# Swaps in a minibinder against Wolbachia octanoyltransferase

An arginine flanked by an isoleucine and a leucine, a charge in the middle of a hydrophobic strand, marked this site on the octanoyltransferase of Wolbachia pipientis wMel. The binder was a 71-residue miniprotein. All structures and binding changes here were computed predictions, not measurements.

Target sequence: MTEWLISNQLIDYNCAVKSMEEKIQQIHNNSADELVWLLQHPPLYTAGISATADDIVEKLFPIYKTGRGGKHTYHGPGQRIIYLMLNLKKRNKCDIKLYIRDLSKWIINVLKQFNILGEFREDRIGIWVNHNGVEKKIAAFGIRLRKWVTYHGIALNVFPDLSHYKGIIPCGLQGYGVTSMEELGVKVPLSELDDILKKEFYKIF

Starting binder: MIKIILRNKDQVIVIAYDDDDDDDILEYEVYKLDKNGKPIPSGEHFVEKKDLPKKIEELIKDLGFKLIEKR

The two are predicted to dock like this:
């Protein structure tokens, strides 16, 4: 059975990470159910292992160093954070490529309910949409895995302040833009999105 | 921390991870070199840490990368 937790307050990044690390230990030891945790963070940046200080254009918000790969990303109000703590060994699905494809299919199906055509790209992790002829990322994936229990997950741009991304993306060095459901003309409360996230989850997981 | 840099004619791959980390997977990024030799992000991939040696062998043998740095 997969438990669902929805937090309506903004959750501190370090507190969320600590909570996930404790939960996945329990899941690995079979002392807790799997968890999908829906939340938002206060405005912040995270820095992955390959991030350098030169990648910061303007430090608008606190920067948290993380163990994930890659460089910087943004989290803040209006972005739905979806942290997944699933036991892939118990599901007999110890395949990281399959997990990423299942996550992608899930979010694409959710976006389709709002008439947004999301796409998965095998060479670029995340969910992409075409906005006015330009390919933009609408959901970012940050995947971690310990002993085949997942943690971290997906940041889906529902209605964040997209201007906040400019603090971490050097001018002229970006390959891609970002977008949101709101920028695409879809205004949806998080509670409605959360219901659809849950319904579509069980069609795949 | 482990750092591995691979290069072919027009791409650079940087693989960096903390070997003290209990995580079983890592993410690495592929960069494409522009005409001035400046790296521009062009892709990202996940790989299981236990499969990393096989992945590096594949990059060198099948895709023409050369090992530039390993620390």
């Amino acid at each position: 059975m997969t438990e669902w937790l929805i937090s309506n307050q903004l959750i501190d990044y370090n507190c969320a990470v600590k909570s996930m690390e404790e939960k996945i230990q329990q899941i690995h030891n079979n002392s807790a159910d799997e968890l999908v945790w829906l939340l938002q963070h206060p405005p912040l940046y995270t820095a992955g292992i390959s991030a350098t200080a030169d990648d910061i254009v303007e430090k608008l918000f606190p920067i948290y160093k993380t163990g994930r790969g890659g460089k910087h990303t943004y989290h803040g109000p209006g972005q739905r954070i979806i942290y997944l703590m699933l036991n892939l060994k118990k599901r007999n699905k110890c395949d990281i490529k399959l997990y990423i494809r299942d996550l992608s299919k899930w979010i694409i199906n959710v976006l389709k309910q709002f008439n947004i055509l999301g796409e998965f790209r095998e060479d670029r992790i995340g969910i992409w949409v075409n906005h006015n002829g330009v390919e933009k990322k609408i959901a970012a994936f940050g995947i971690r895995l310990r002993k085949w229990v997942t943690y971290h997950g997906i940041a889906l741009n529902v209605f964040p302040d997209l201007s906040h991304y400019k603090g971490i993306i050097p001018c002229g060095l970006q390959g891609y833009g970002v977008t949101s459901m709101e920028e695409l003309g879809v205004k949806v409360p998080l509670s409605e999105l959360d219901d659809i996230l849950k319904k579509e989850f069980y069609k795949i997981f | 921390m482990i750092k591995i840099i691979l290069r072919n004619k027009d791409q650079v791959i940087v693989i960096a991870y903390d070997d003290d980390d209990d995580d079983d997977i890592l993410e690495y990024e592929v960069y494409k070199l522009d005409k001035n030799g400046k790296p521009i992000p062009s892709g990202e991939h996940f790989v299981e840490k236990k499969d990393l040696p096989k992945k590096i062998e594949e990059l060198i043998k099948d895709l023409g990368f050369k090992l530039i740095e390993k620390r």

That arginine, target Arg144, began in salt bridges with binder Asp21 and Asp23. Each round applied swaps to the parent, the best design up to that point.

Round 1. E29F changed a binder glutamate on strand 3 that grazed target Ser50, Gly70 and Lys71. On strand 4, P39L replaced a proline with no lasting contact, and E48L a glutamate lying against target Trp148. In this model, the swaps appeared to improve binding, and the variant became the parent. Phe29 lay over target Gly69 and Gly70, Leu48 bridged target Ile96 and Trp148, and binder Pro41 reached target Leu173. Nonpolar side chains probably suited these surfaces better than carboxylates, though no single swap could be credited.

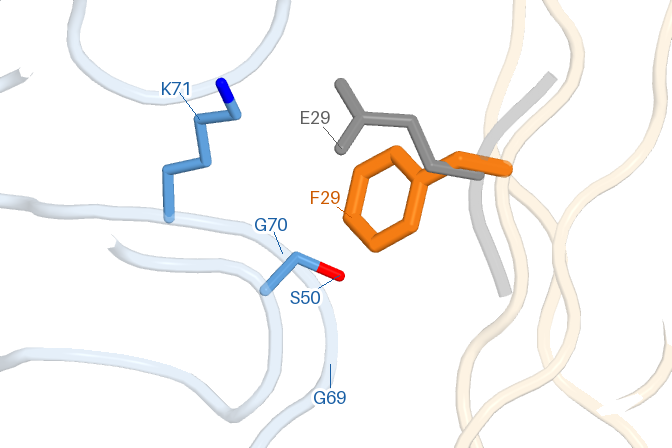
E29F, with the old side chain gray, the new one orange, and target Ser50, Gly69, Gly70 and Lys71 blue. The close-ups each come from a single predicted structure, whose polar contacts are dashed; the text counts only contacts that most of the models share.

Round 2. S42V and H45Q altered strand 4, where the serine brushed target Asp123, Arg124 and Leu173 and the histidine rested on Asp123. L63E altered a helix position off the interface. With these in place, the modelled binder plausibly bound about the same, so the parent stayed. Gln45 added a hydrogen bond to the target's Glu122 backbone, but Val42 remained marginal. The new bond may only have replaced one to water.

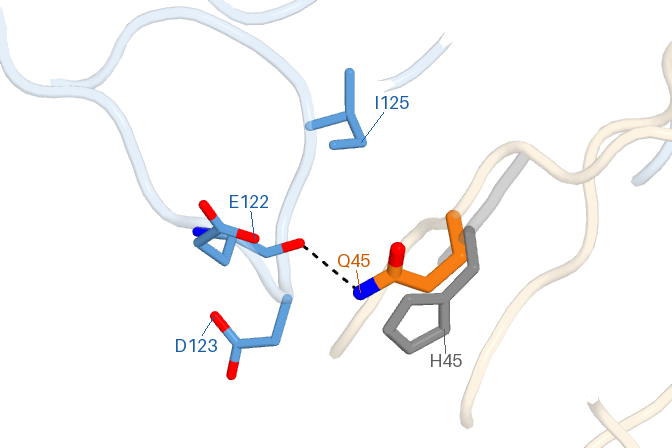
H45Q beside target Glu122, Asp123 and Ile125.

Round 3. P41Y replaced the strand 4 proline that leaned on target Leu173. With the tyrosine present, the binder's hold was predicted to tighten, and the swap was kept. Tyr41 lay against target Arg124 and Tyr176, while binder Ala16 met target Ile49. The broad ring likely covered more of these target loops than proline could.

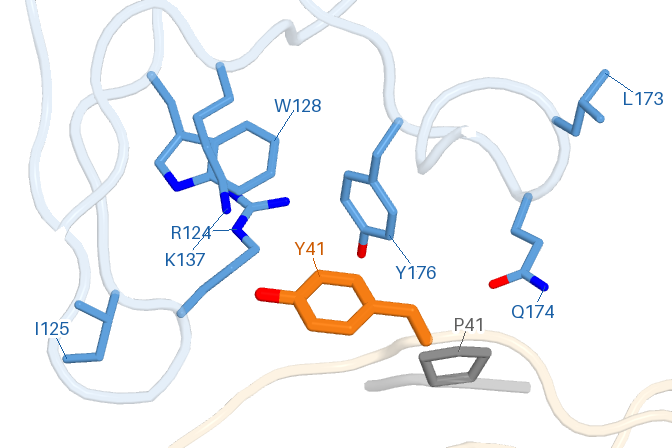
P41Y among target Arg124, Leu173, Gln174 and Tyr176.

Round 4. F46M exchanged a strand 4 ring nestled among target Ile100, Ile125 and Ile143. Once it was made, the expected grip was about as tight as the parent's, and the swap was dropped. Met46 kept those partners and added target Gly142, while binder Ile25 lost target Ile143 and binder Leu48 lost target Ile96. The patch seemed to accept either hydrophobic shape.

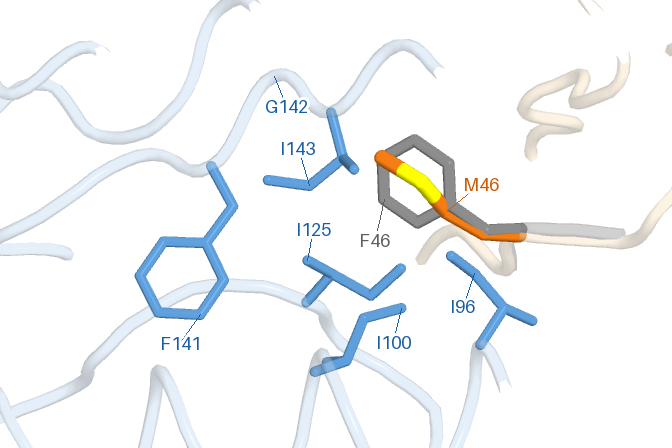
F46M with target Ile100, Ile125, Gly142 and Ile143.

Round 5. D22E lengthened a loop residue resting on target Arg146, I25V shortened a strand 3 residue touching target Ile96, Ile143, Arg144 and Leu145, and K35E reversed a loop charge clear of the target. The computed call was weaker binding, and the parent stood. Glu22 formed a salt bridge with Arg146, but binder Asp21 lost its own with Arg144, and Val25 fell short of Ile96. Either loss may have mattered, as the swaps were not separated.

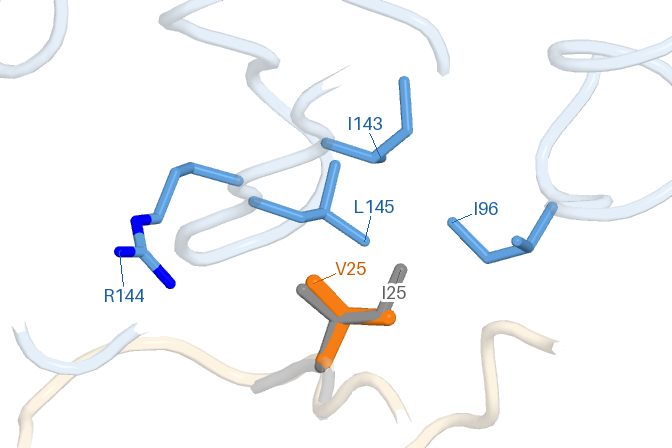
I25V with target Ile96, Ile143, Arg144 and Leu145.

Round 6. Y41P, S42N and F46Y all fell on strand 4. Tyr41 had touched target Arg124 and Tyr176, Ser42 had skimmed target Asp123 and Arg124, and Phe46 had occupied the isoleucine patch. In the model, binding appeared no better or worse, and none was kept. Pro41 returned to target Leu173, Asn42 made little contact, and Tyr46 hydrogen-bonded to the target's Ile143 backbone. Binder Lys49 also came near the like charge of target Arg144. Gains and losses may have cancelled.

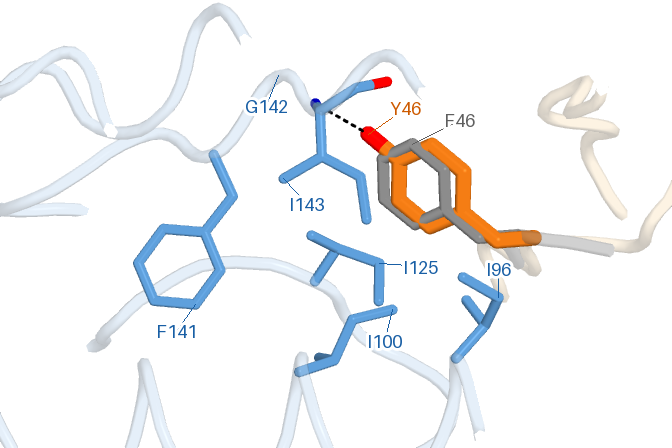
F46Y with target Ile96, Ile100, Ile125 and Ile143.

Round 7. F46Y alone added a hydroxyl to the ring lying among target Ile100, Ile125 and Ile143. The prediction suggested slightly better binding, and this became the parent. Tyr46 preserved that packing and again bonded to the Ile143 backbone. The hydroxyl probably satisfied a polar group at the edge of an otherwise greasy patch.

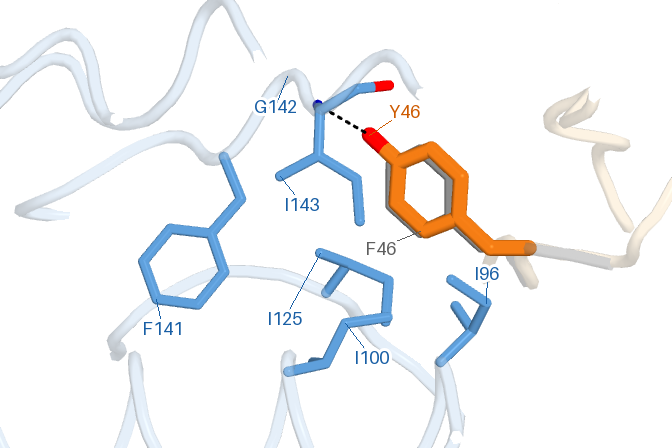
F46Y near target Ile100, Ile125, Phe141 and Ile143.

Round 8. L48Y enlarged the strand 4 leucine that spanned target Ile96 and Trp148. With tyrosine there, the predicted hold stayed about level, and leucine was retained. Tyr48 kept both partners and hydrogen-bonded to the Ile96 backbone. The contacts did not explain why such a bond helped at position 46 but not here.

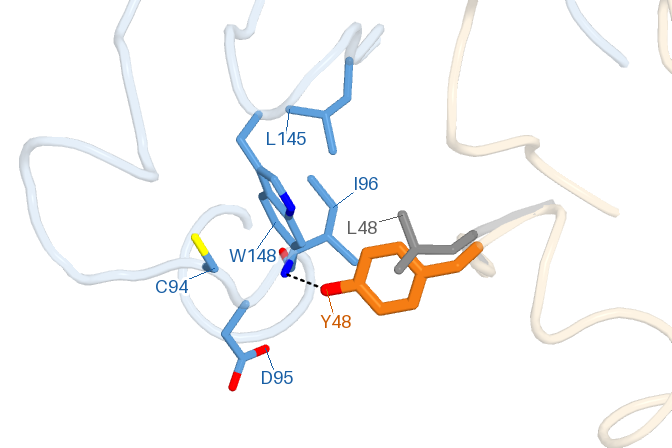
L48Y with target Asp95, Ile96, Leu145 and Trp148.

Round 9. K38Y replaced a strand 4 lysine in glancing contact with target Leu173. After the swap, the binder was expected to grip slightly more loosely than the parent, which stayed. Tyr38 found no stable partner, and binder Ala16 left target Ile49 as binder Ile40 met target Gln174. The small cost may have been indirect.

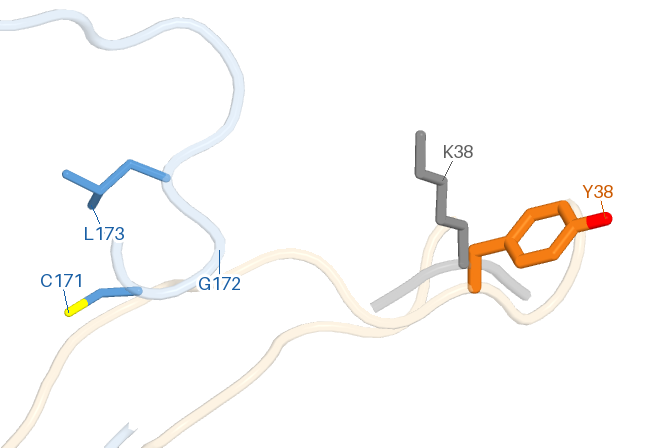
K38Y and target Cys171, Gly172 and Leu173.

Round 10. Y41P removed the ring touching target Arg124, Gln174 and Tyr176. E44N changed a strand 4 glutamate that lay on target Ile125 and paired backbone to backbone with target Asp123. The computed call was slightly better binding, and both swaps were carried forward. Pro41 settled against target Gly172 and Leu173, while Asn44 kept the glutamate's contacts and added a hydrogen bond to the Ile125 backbone. Since tyrosine had earlier beaten proline, asparagine seemed the likelier contributor.

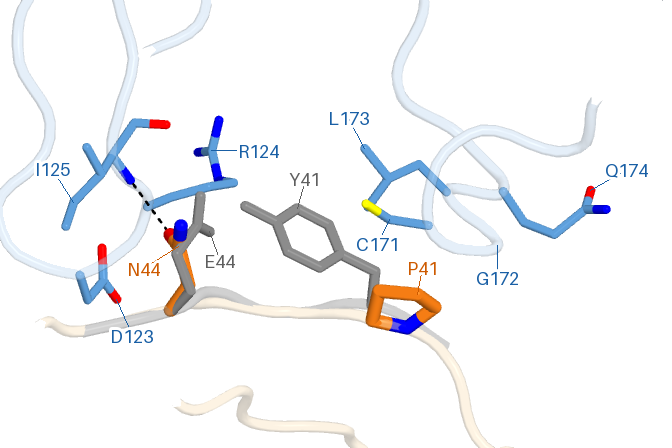
Y41P and E44N with target Asp123, Arg124, Ile125, Gly172 and Leu173.

Round 11. D22E extended the loop aspartate on target Arg146, and N44E replaced the asparagine bonded to target Asp123 and Ile125. In this model, the pair appeared to weaken binding and was discarded. Glu22 again made a salt bridge with Arg146, and Glu44 still bonded to the Ile125 backbone. However, binder Ile25 lost target Ile143 and binder Pro41 lost target Gly172, so accommodating longer side chains may have disturbed packing elsewhere.

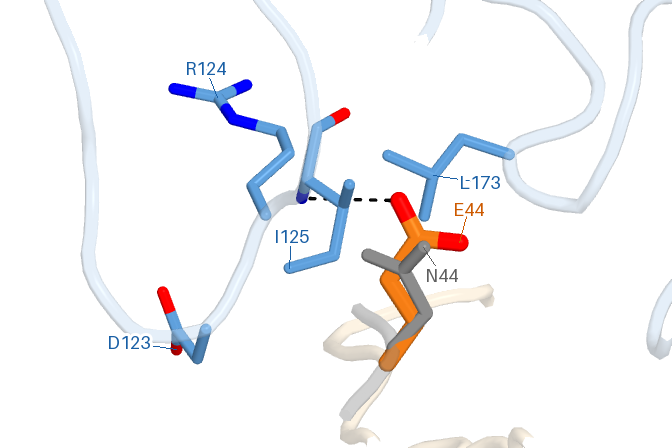
N44E with target Asp123, Arg124, Ile125 and Leu173.

Round 12. N44M put a nonpolar chain in place of the amide bonded to the target's Ile125 backbone. The modelled binder plausibly bound worse, so asparagine stayed. Met44 kept the backbone pairing and still touched Ile125 but lacked the side-chain hydrogen bond, and binder Pro41 came off target Gly172 and Leu173. A new salt bridge from binder Glu27 to target Arg68 apparently could not compensate.

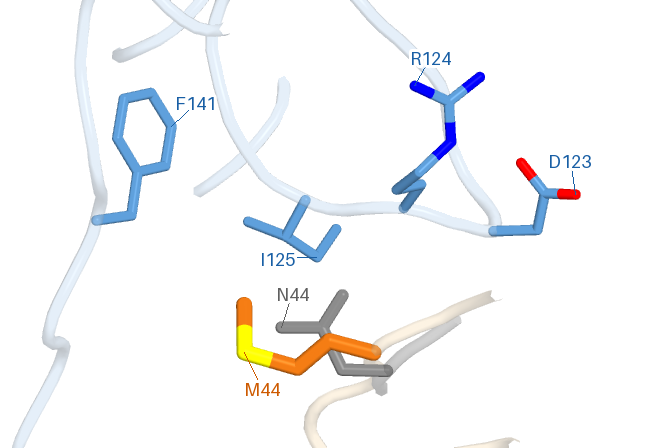
N44M with target Asp123, Arg124, Ile125 and Phe141.

Round 13. A16E changed a strand 2 alanine touching target Ile49, and D62E a helix residue without steady contact. With both present, the binder's hold was predicted to remain much the same, and the parent was unchanged. Glu16 gave up Ile49 for a hydrogen bond to target Ser50, perhaps an even trade.

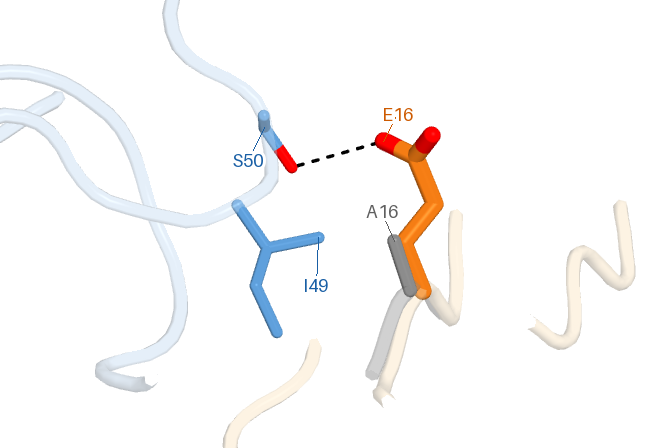
A16E beside target Ile49 and Ser50.

Round 14. L39P restored proline at a strand 4 position with no regular partner, while N44E replaced the asparagine held against target Asp123 and Ile125. Once these were made, the expected grip was looser than the parent's, and neither was kept. Pro39 likewise had no partner. Glu44 gained a salt bridge with target Lys137 but lost the Ile125 hydrogen bond, and binder Pro41 left target Leu173. The ion pair seemed a poor substitute for that close fit.

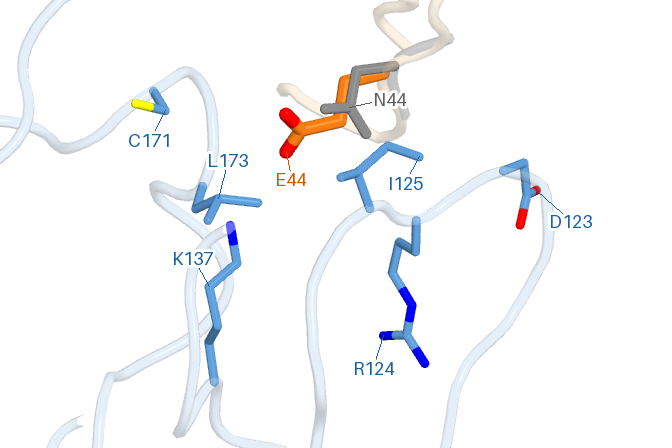
N44E with target Asp123, Ile125, Lys137 and Leu173.

Round 15. N44E alone replaced the same asparagine on target Asp123 and Ile125. The computed call was worse binding, and the parent stood. Glu44 touched target Arg124 and Ile125 but missed the bond to the Ile125 backbone, and binder Ile25, Pro41 and Leu48 each lost some packing. This swap could therefore account for rounds 11 and 14. Because the bond had survived in round 11, glutamate's length, or its charge near Asp123, probably mattered too.

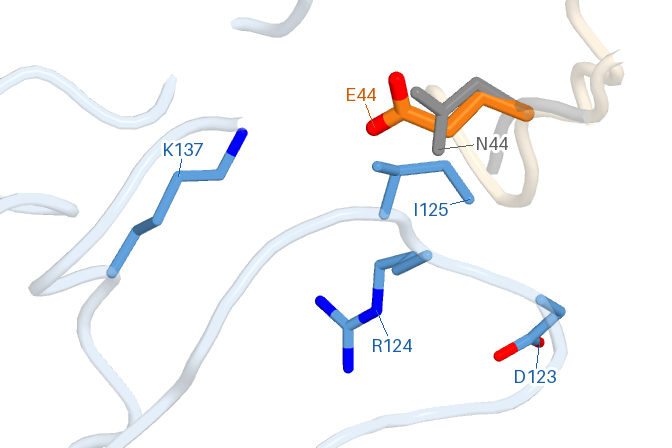
N44E with target Asp123, Arg124, Ile125 and Lys137.

The best design came from round 10 and differed from the start by E29F, P39L, E44N, F46Y and E48L. It was predicted to bind far better than the starting binder, with a confidently modelled interface.

Final binder: MIKIILRNKDQVIVIAYDDDDDDDILEYFVYKLDKNGKLIPSGNHYVLKKDLPKKIEELIKDLGFKLIEKR

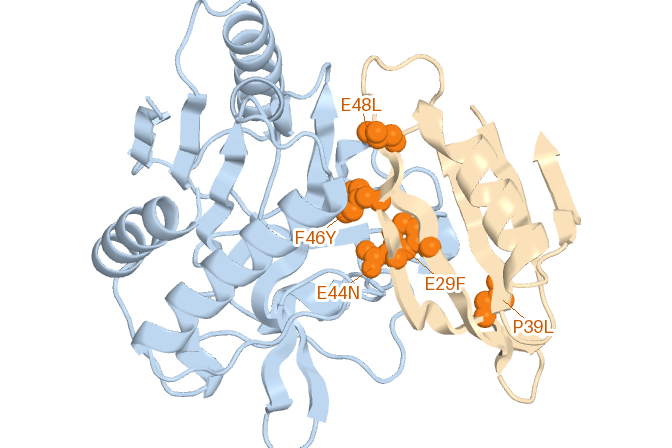
The final complex, with the target pale blue, the binder pale orange, and side chains that differ from the start as orange spheres.

The predictions favored hydrophobic packing by binder strands 3 and 4, secured by hydrogen bonds to the target's backbone. Position 44 did best with a short, neutral asparagine against target Ile125. Position 46 suited a large hydrophobic side chain in the isoleucine patch, with tyrosine slightly ahead. Binder Phe29 covered the target's glycine loop and Leu48 met target Ile96 and Trp148, although these swaps helped as part of a group, and tyrosine served equally at 48. At 41, tyrosine beat proline in the only direct comparison but was never combined with Asn44.

The best model also retained binder Ile25 against target Ile96 and Ile143, along with an acidic loop in which Asp23 paired with target Arg144 and Arg146 and Asp24 bonded to the target's backbone. The predictions disfavored glutamate or methionine at 44, the combination of D22E, I25V and K35E, and, mildly, tyrosine at 38. An extra salt bridge or hydrogen bond was no guarantee of a predicted gain.